Client: The target is shikimate kinase from Bacteroidota.

Target sequence: MRYFLIGFMGCGKSTIGKKLAKKIGYSFIDLDRYIESKLYKTILEIFNEKGEAEFRLIETKYLKEVSLFEDIVISTGGGTPCFFENLDLMKSSGKVIYLHLEHQALVNRLLNSKRYDRPLLEKLNRDDLDIFVSNKMSEREAFYEQAHIKISALSIDIDELATKIL

Starting binder: SWDWLERLLDFILNHPEDDDRFRRVVTRFFKKRAGLSDEQAEAMLAADDESFDQIAAAVIQRFLRADAPAVARAQRRKKR

Co-folded model of the target and the binder:
């Protein structure tokens, strides 16, 4: 079986994906890390050098590749479901799980990120960041809502999630 | 566009603790997308962590504000 995690950046796709994979005895791949391992460049470098159109072709190529693996949980980038036939590919080859978080909760996670012990994102203006996040979520909501399963990312119980998908 | 700003924020959130590579990648991105001069880029790379983060946040904040005024103007015209 294959499970694909979709959702906006900061919703916890890779953290939850790793925990879910461990719980159900599956492998885990983060699509962005997979691309980086193949091209020896960060996603940001690829995007900066090649632009969005070329990056989306690269992303679709590697999504097709990882969609052939068995017994796997795959976390995707925030934009992955929104381009080409990527969402249809994921839905036809496995189950798509939307990790939903309200835009205000996403803004709070961005501003309060303590994982890196770096205050960089805490210095950003909340209102400006809220507009950015809200606009991007509005653009993508129609794609995310097409998932087979929608769950709140606020307080995920991995045992309950595993029971729901098995 | 908003997509490259999202890519930058995602990189900042999820980048491993390789501080030297992090600094180079972010500085190169700003040089191309924010128009940093060679001198500004060199100064940013040489800065301590606190100064680097302050400069990076200021550049990101400019990107956020540049898009917000355009969106606000478009929204006001649609309401009229």
């Amino acid at each position: 079986m294959r499970y694909f995690l979709i959702g906006f950046m900061g919703c916890g796709k890779s953290t939850i994906g790793k925990k879910l994979a461990k719980k159900i005895g599956y492998s885990f791949i983060d699509l962005d890390r997979y691309i980086e391992s193949k091209l020896y460049k960060t996603i940001l470098e690829i995007f900066n050098e090649k632009g969005e159109a070329e990056f989306r072709l690269i992303e679709t190529k590697y999504l097709k590749e990882v969609s052939l693996f068995e017994d796997i949980v795959i976390s995707t980038g925030g934009g992955t479901p929104c381009f080409f036939e990527n969402l249809d590919l994921m839905k036809s080859s496995g189950k798509v799980i939307y990790l939903h978080l309200e835009h205000q909760a996403l803004v709070n996670r961005l501003l309060n990120s303590k994982r890196y012990d770096r205050p960089l994102l805490e210095k950003l203006n909340r209102d400006d960041l809220d507009i950015f996040v809200s606009n991007k979520m509005s653009e993508r909501e129609a794609f995310y809502e097409q998932a087979h399963i929608k769950i709140s990312a606020l307080s995920i119980d991995i045992d309950e999630l595993a029971t729901k998908i098995l | 566009s908003w997509d490259w700003l999202e890519r930058l924020l995602d990189f900042i959130l999820n980048h491993p603790e390789d501080d030297d590579r992090f600094r180079r990648v972010v500085t190169r991105f700003f040089k191309k997308r924010a128009g940093l001069s060679d001198e500004q880029a060199e100064a940013m790379l040489a800065a301590d962590d606190e100064s680097f983060d302050q400069i990076a946040a200021a550049v990101i904040q400019r990107f956020l504000r540049a898009d917000a005024p355009a969106v606000a103007r478009a929204q006001r015209r649609k309401k009229r």

Consultant: All structures and binding outcomes here are computed predictions, not measurements.

Client: In the binder's first helix, Arg7 salt-bridges target Asp32 and lies against Ile43 and Phe47. In its second, Phe29 touches target Leu44 and Asn48. Does Arg7Tyr+Phe29Thr make a better predicted binder?

Consultant: No, it's about the same, so the parent stays. Tyr7 trades the salt bridge for contact with target Phe55 and a hydrogen bond to Arg56, while Thr29 adds one to Asn48. Gains and losses may cancel.

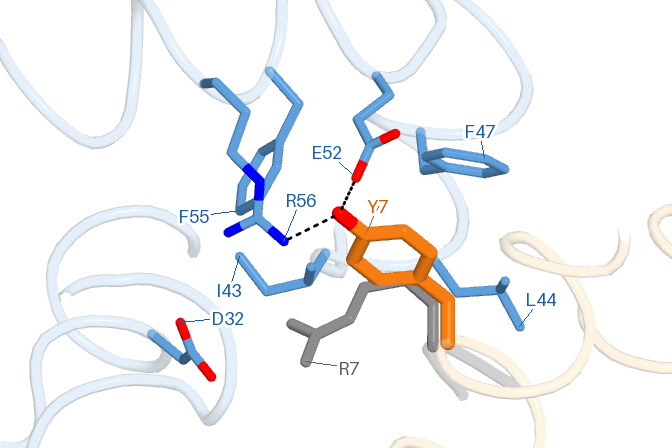
Arg7Tyr near target Asp32, Phe47 and Arg56, with the old side chain gray, the new orange and target residues blue. Only one of the repeated predictions is pictured each time, with dashes for its possible hydrogen bonds; only those that persist from model to model count as bonds in the text.

Client: Binder Phe22 has no lasting contact, and Arg33 hydrogen-bonds to target Asn48. Briefly: Phe22Tyr+Arg33Tyr and predicted binding?

Consultant: Impairs it, so both are dropped. Tyr22 reaches target Arg115, and Tyr33 bonds to Phe47's backbone instead of Asn48. Binder Trp4, Leu9 and Asp10 lose packing, suggesting a less well seated first helix.

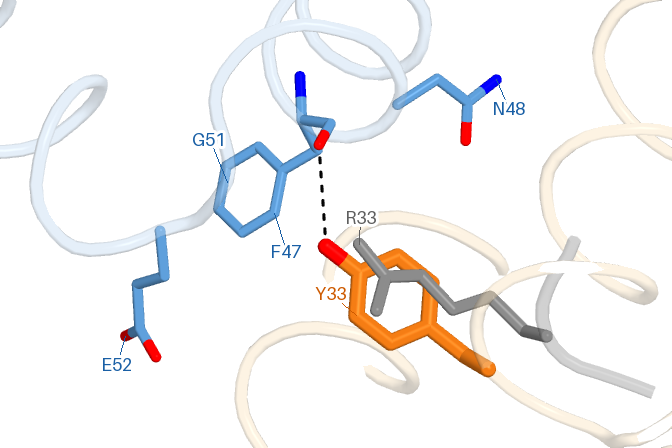
Arg33Tyr beside target Phe47 and Asn48.

Client: Binder Arg21 and Arg65 form salt bridges with target Glu45 and Asp128, respectively. Is the predicted effect of Arg21Glu+Arg65Phe on affinity positive, negative, or null?

Consultant: Essentially null, and the parent stands. Both bridges vanish and the replacements only graze the target, so these charge pairs probably contribute little.

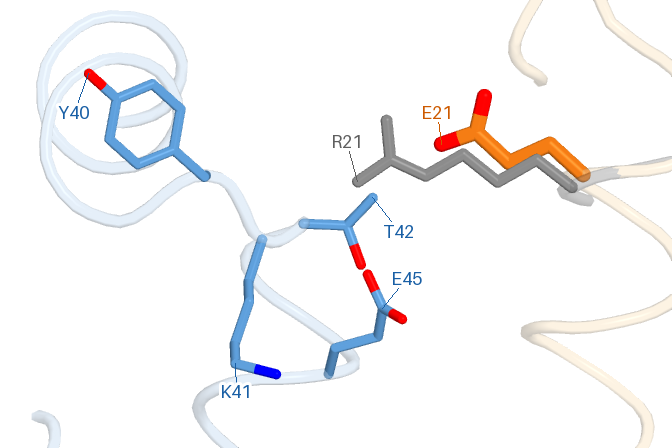
Arg21Glu near target Thr42 and Glu45.

Client: Binder Glu6 touches target Met9 and pairs with Arg140, while Ile12 rests on target Leu121. Weaker or stronger: the binder with Glu6Gly+Ile12Val?

Consultant: Neither, as modelled, so neither is kept. Gly6 gives up the bridge, while Val12 touches target Leu120 and Leu121. A smaller hydrophobic side chain apparently still suits those leucines.

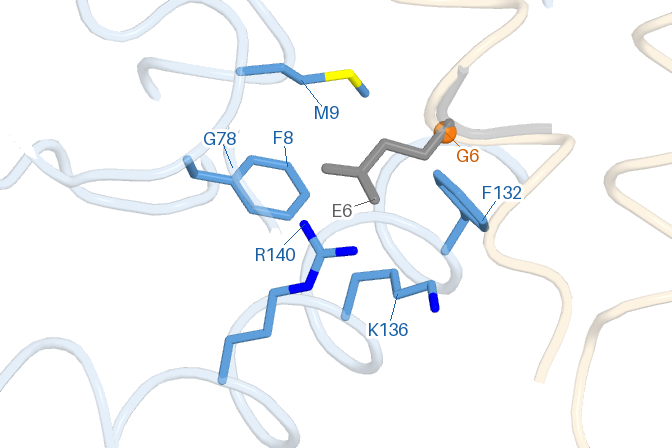
Glu6Gly near target Met9, Phe132 and Arg140.

Client: Binder His15, in a loop, hydrogen-bonds through its backbone to target Tyr116, and Phe52 brushes target Arg118. Does His15Asn+Phe52Leu make a better binder?

Consultant: No, a worse one by prediction, and it is discarded. Asn15 loses that bond, Leu52 has no stable contact, and packing on target Leu121 and Lys123 disappears. Either change might disturb how the binder meets this stretch.

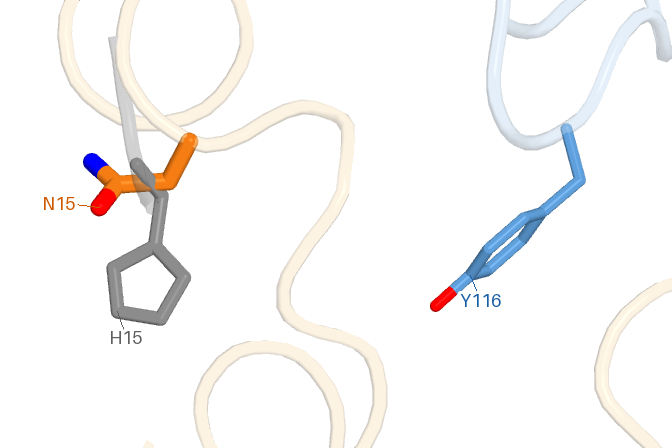
His15Asn beside target Tyr116.

Client: Binder Leu13 sits against target Leu110 and Leu121. Gln61, in the fourth helix, hydrogen-bonds to target Asp128 and Asn125's backbone. Briefly: Leu13Glu+Gln61Asn and binding?

Consultant: Improves it in the predictions, making this the new parent. Glu13 only skims its surroundings, including target Arg115. Asn61 bonds to the backbones of target Lys123 and Asn125 and touches Leu124. The shorter amide may fit this backbone better, though the two changes aren't tested separately.

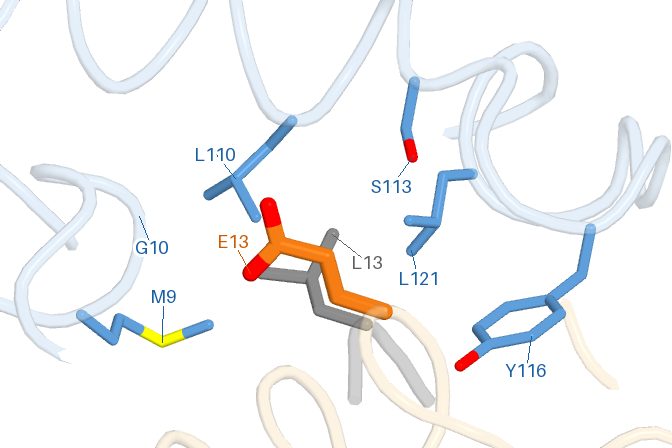
Leu13Glu among target Leu110, Ser113 and Leu121.

Client: Binder His15 now just brushes target Tyr116 and Arg118, as Asp67 does target Phe132 and Asn135. Is the expected effect of His15Phe+Asp67His on affinity positive, negative, or null?

Consultant: Positive, and both join the parent. Phe15 lies against target Tyr116 and bonds to it through the backbone. His67 covers target Ile131, Phe132 and Asn135. Rings plausibly suit these largely nonpolar surfaces, but the gain belongs to the pair.

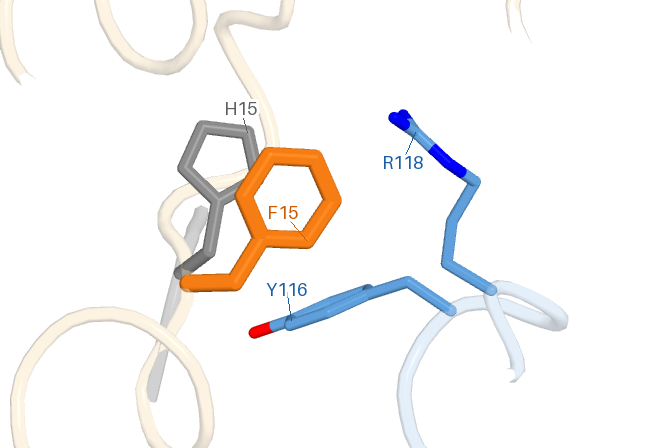
His15Phe near target Tyr116 and Arg118.

Client: Binder Ala47 makes no regular contact, and Ala68 touches target Ile131. Weaker or stronger: the binder with Ala47Leu+Ala68Arg?

Consultant: Neither is predicted, so the parent stays. Leu47 remains off the interface. Arg68 keeps target Ile131 and adds a salt bridge to Asp128, perhaps too exposed to water to help.

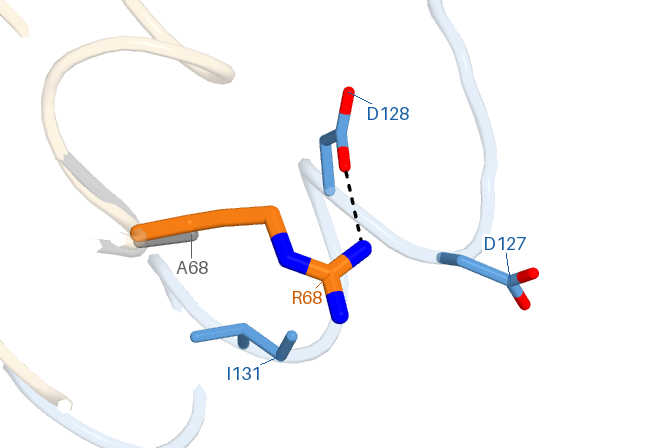
Ala68Arg beside target Asp128 and Ile131.

Client: Binder Asp10 touches target Met9 and sits near the like-charged Asp32, while Phe15 leans on target Tyr116. Does Asp10Tyr+Phe15Val make a better binder?

Consultant: No, it's predicted to be little different and isn't kept. Tyr10 retains target Met9 without the repulsion, but Val15 hardly reaches Tyr116. These effects could offset, or both be small.

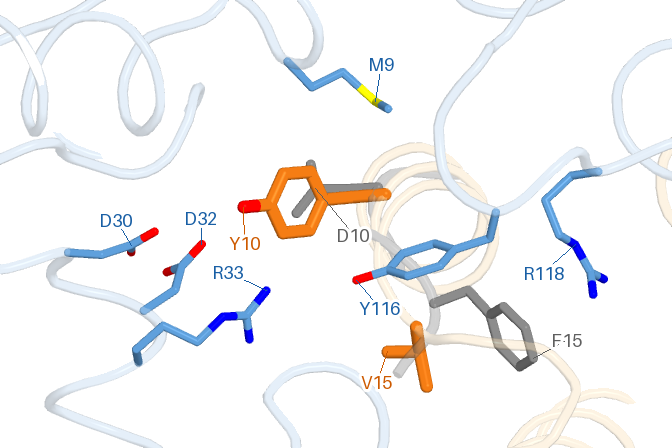
Asp10Tyr+Phe15Val near target Met9, Asp32 and Tyr116.

Client: Binder Phe15 contacts target Tyr116, while neighboring Pro16 holds nothing consistently. Briefly: Phe15His+Pro16Gly and predicted binding?

Consultant: No real effect, so the parent remains. His15 still rests on target Tyr116, without the backbone bond, and Gly16 grazes it. Phenylalanine seems dispensable here.

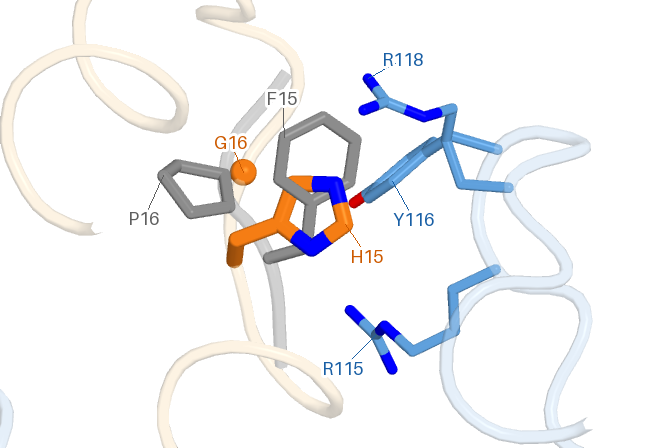
Phe15His+Pro16Gly near target Tyr116 and Arg118.

Client: Binder Ser51 lacks a persistent contact, and Ala68 meets target Ile131. Is the computed effect of Ser51Ala+Ala68Arg on affinity positive, negative, or null?

Consultant: About null, and nothing carries forward. Ala51 stays clear of the target, and Arg68 again pairs with target Asp128, apparently to little benefit.

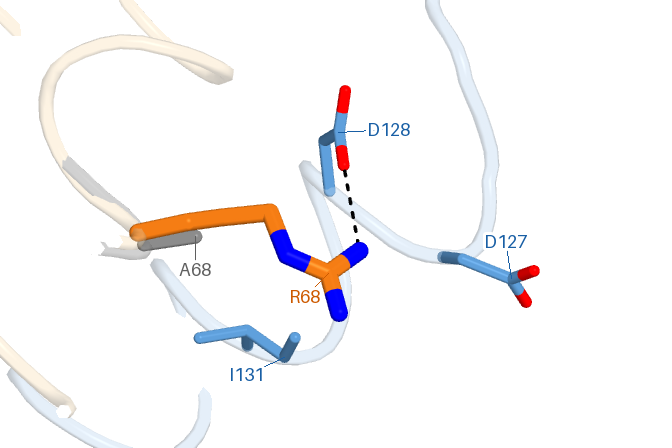
Ala68Arg near target Asp127, Asp128 and Ile131.

Client: Binder Asp20 has no settled contact, and Ala68 still rests on target Ile131. Weaker or stronger: the binder with Asp20Pro+Ala68Arg?

Consultant: Neither, by prediction, leaving the parent unchanged. Pro20 makes no firm contact, and Arg68 bridges to target Asp128. Binder Glu17 gains a bridge to target Arg118 as Arg21 loses its own to Glu45, possibly an even exchange.

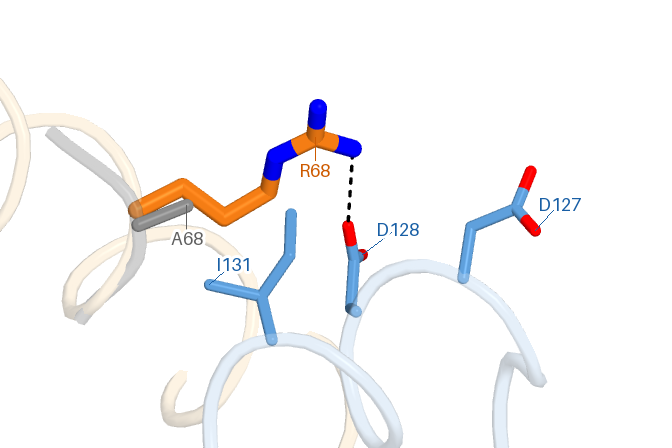
Ala68Arg with target Asp128 and Ile131.

Client: Binder Asp3 pairs with target Arg56, Lys136 and Arg140 and touches Phe47 and Glu52. Binder Phe15 adjoins target Tyr116. Does Asp3Glu+Phe15His make a better predicted binder?

Consultant: No, it's much the same, so the parent holds. Glu3 preserves those bridges but also nears acidic target Glu139, and His15 stays on Tyr116. This basic cluster seems to accept either acid.

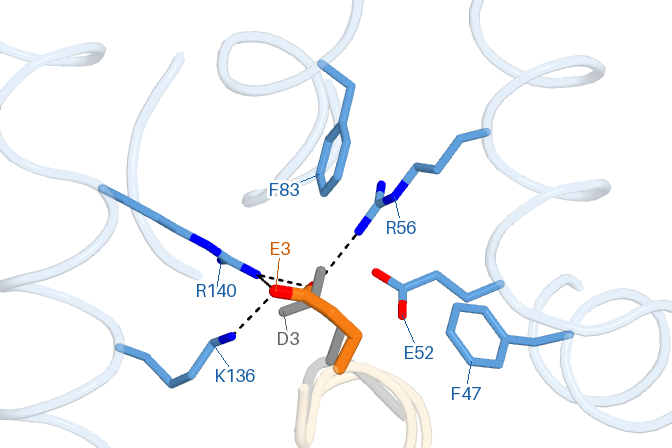
Asp3Glu among target Arg56, Lys136 and Arg140.

Client: Binder Glu17 touches target Tyr116, and Arg28 now only skirts target Glu45, Asn48 and Glu49. Briefly: Glu17Arg+Arg28Lys and binding?

Consultant: No appreciable effect is predicted, and neither is adopted. Arg17 adds backbone-mediated hydrogen bonds with target Arg118, and Lys28 pairs with Glu49. Lost contacts with target Glu45 and Leu120 may balance these.

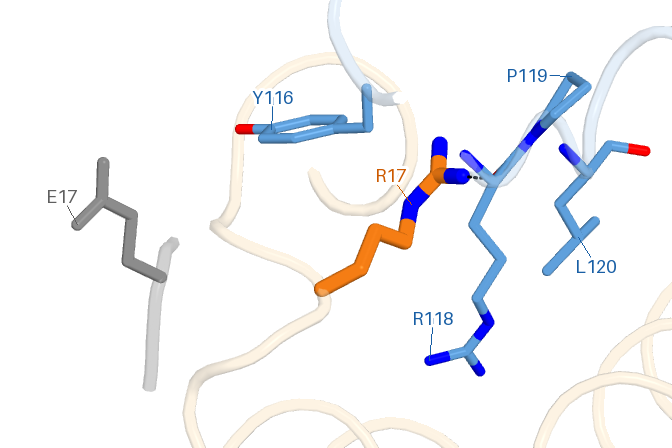
Glu17Arg near target Tyr116 and Arg118, with the old binder laid onto the new pose.

Client: Binder Ser1 hydrogen-bonds to target Glu52, and Leu9 nestles against target Met9 and Phe132. Is the predicted effect of Ser1Thr+Leu9Arg on affinity positive, negative, or null?

Consultant: Strongly negative, so both are rejected. Thr1 loses the bond. Arg9 abandons target Met9 and Phe132 for Leu110, Leu121 and a hydrogen bond to Ser113, while binder Asp3, Glu6 and Leu8 lose contacts. Putting a charge in a hydrophobic site is the likelier cause, though it isn't isolated.

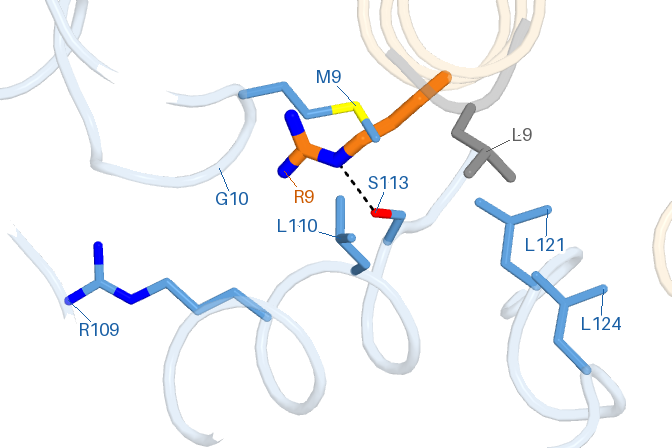
Leu9Arg among target Met9, Leu110, Ser113 and Leu121.

Client: Binder Phe15 engages target Tyr116, and His67 spans target Ile131, Phe132 and Asn135. Weaker or stronger: the binder with Phe15Val+His67Ser?

Consultant: Neither, as computed, so the parent stays. Val15's backbone bonds to target Arg118, and Ser67 keeps only Phe132. Both rings go without a clear penalty, so their packing doesn't fully explain the earlier gain.

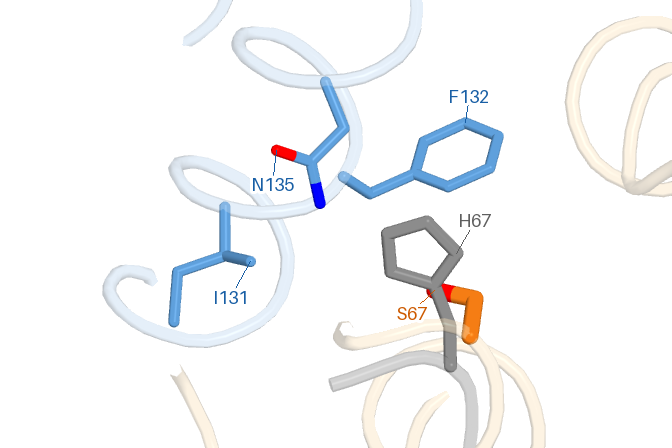
His67Ser beside target Ile131, Phe132 and Asn135.

Client: Binder Glu13 now touches target Leu121 and bonds through its backbone to Arg115, while Arg65 grazes target Asp128. Does Glu13Met+Arg65Asn make a better binder?

Consultant: No, it's predicted to be about equal and isn't kept. Met13 shifts to target Gly10 and Arg109, and Asn65 remains marginal. Position 13 evidently needn't be acidic.

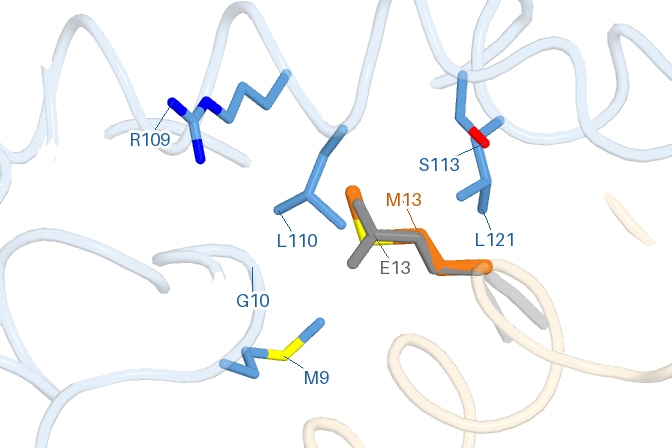
Glu13Met near target Gly10, Arg109 and Leu121.

Client: Which design is best overall?

Consultant: The one carrying Leu13Glu+Gln61Asn and His15Phe+Asp67His, which is predicted to bind better than the start, with a confidently modelled interface.

Final sequence: SWDWLERLLDFIENFPEDDDRFRRVVTRFFKKRAGLSDEQAEAMLAADDESFDQIAAAVINRFLRAHAPAVARAQRRKKR

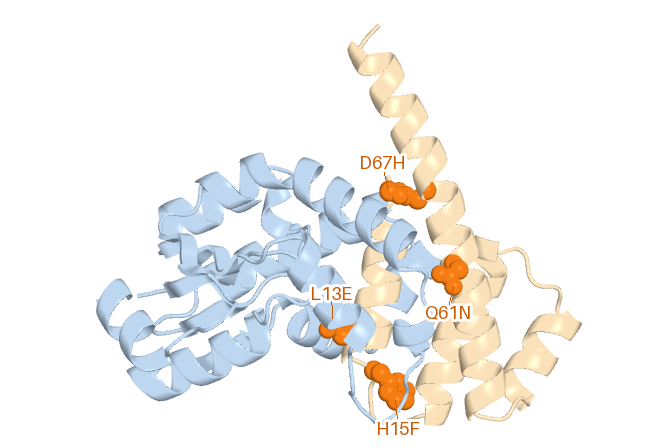
The final complex, target pale blue and binder pale orange, with side chains that differ from the start as orange spheres.

Client: What does this target want from a binder?

Consultant: The predictions favor a first helix with hydrophobic side chains: binder Trp4 on target Phe47, Leu8 and Phe11 on Leu44, Ile12 on Leu120 and Leu121, and Leu5 and Leu9 on Phe132, with Leu9 also meeting Met9. Several of these are never varied, so their importance is inferred from contacts. Either acid at binder position 3 suits target Arg56, Lys136 and Arg140.

Along the fourth helix, the favored design has a short amide, Asn61, against the target backbone at Lys123 and Asn125, and nonpolar Ile60 and Leu64 against target Leu124, Leu129 and Phe132. Binder positions 13, 15 and 67 tolerate several side chains.

The predictions argue most against Leu9Arg with Ser1Thr, and also against Phe22Tyr+Arg33Tyr and His15Asn+Phe52Leu. They favor preserving the hydrophobic packing and show no clear reward for extra salt bridges, such as binder Arg68's to target Asp128.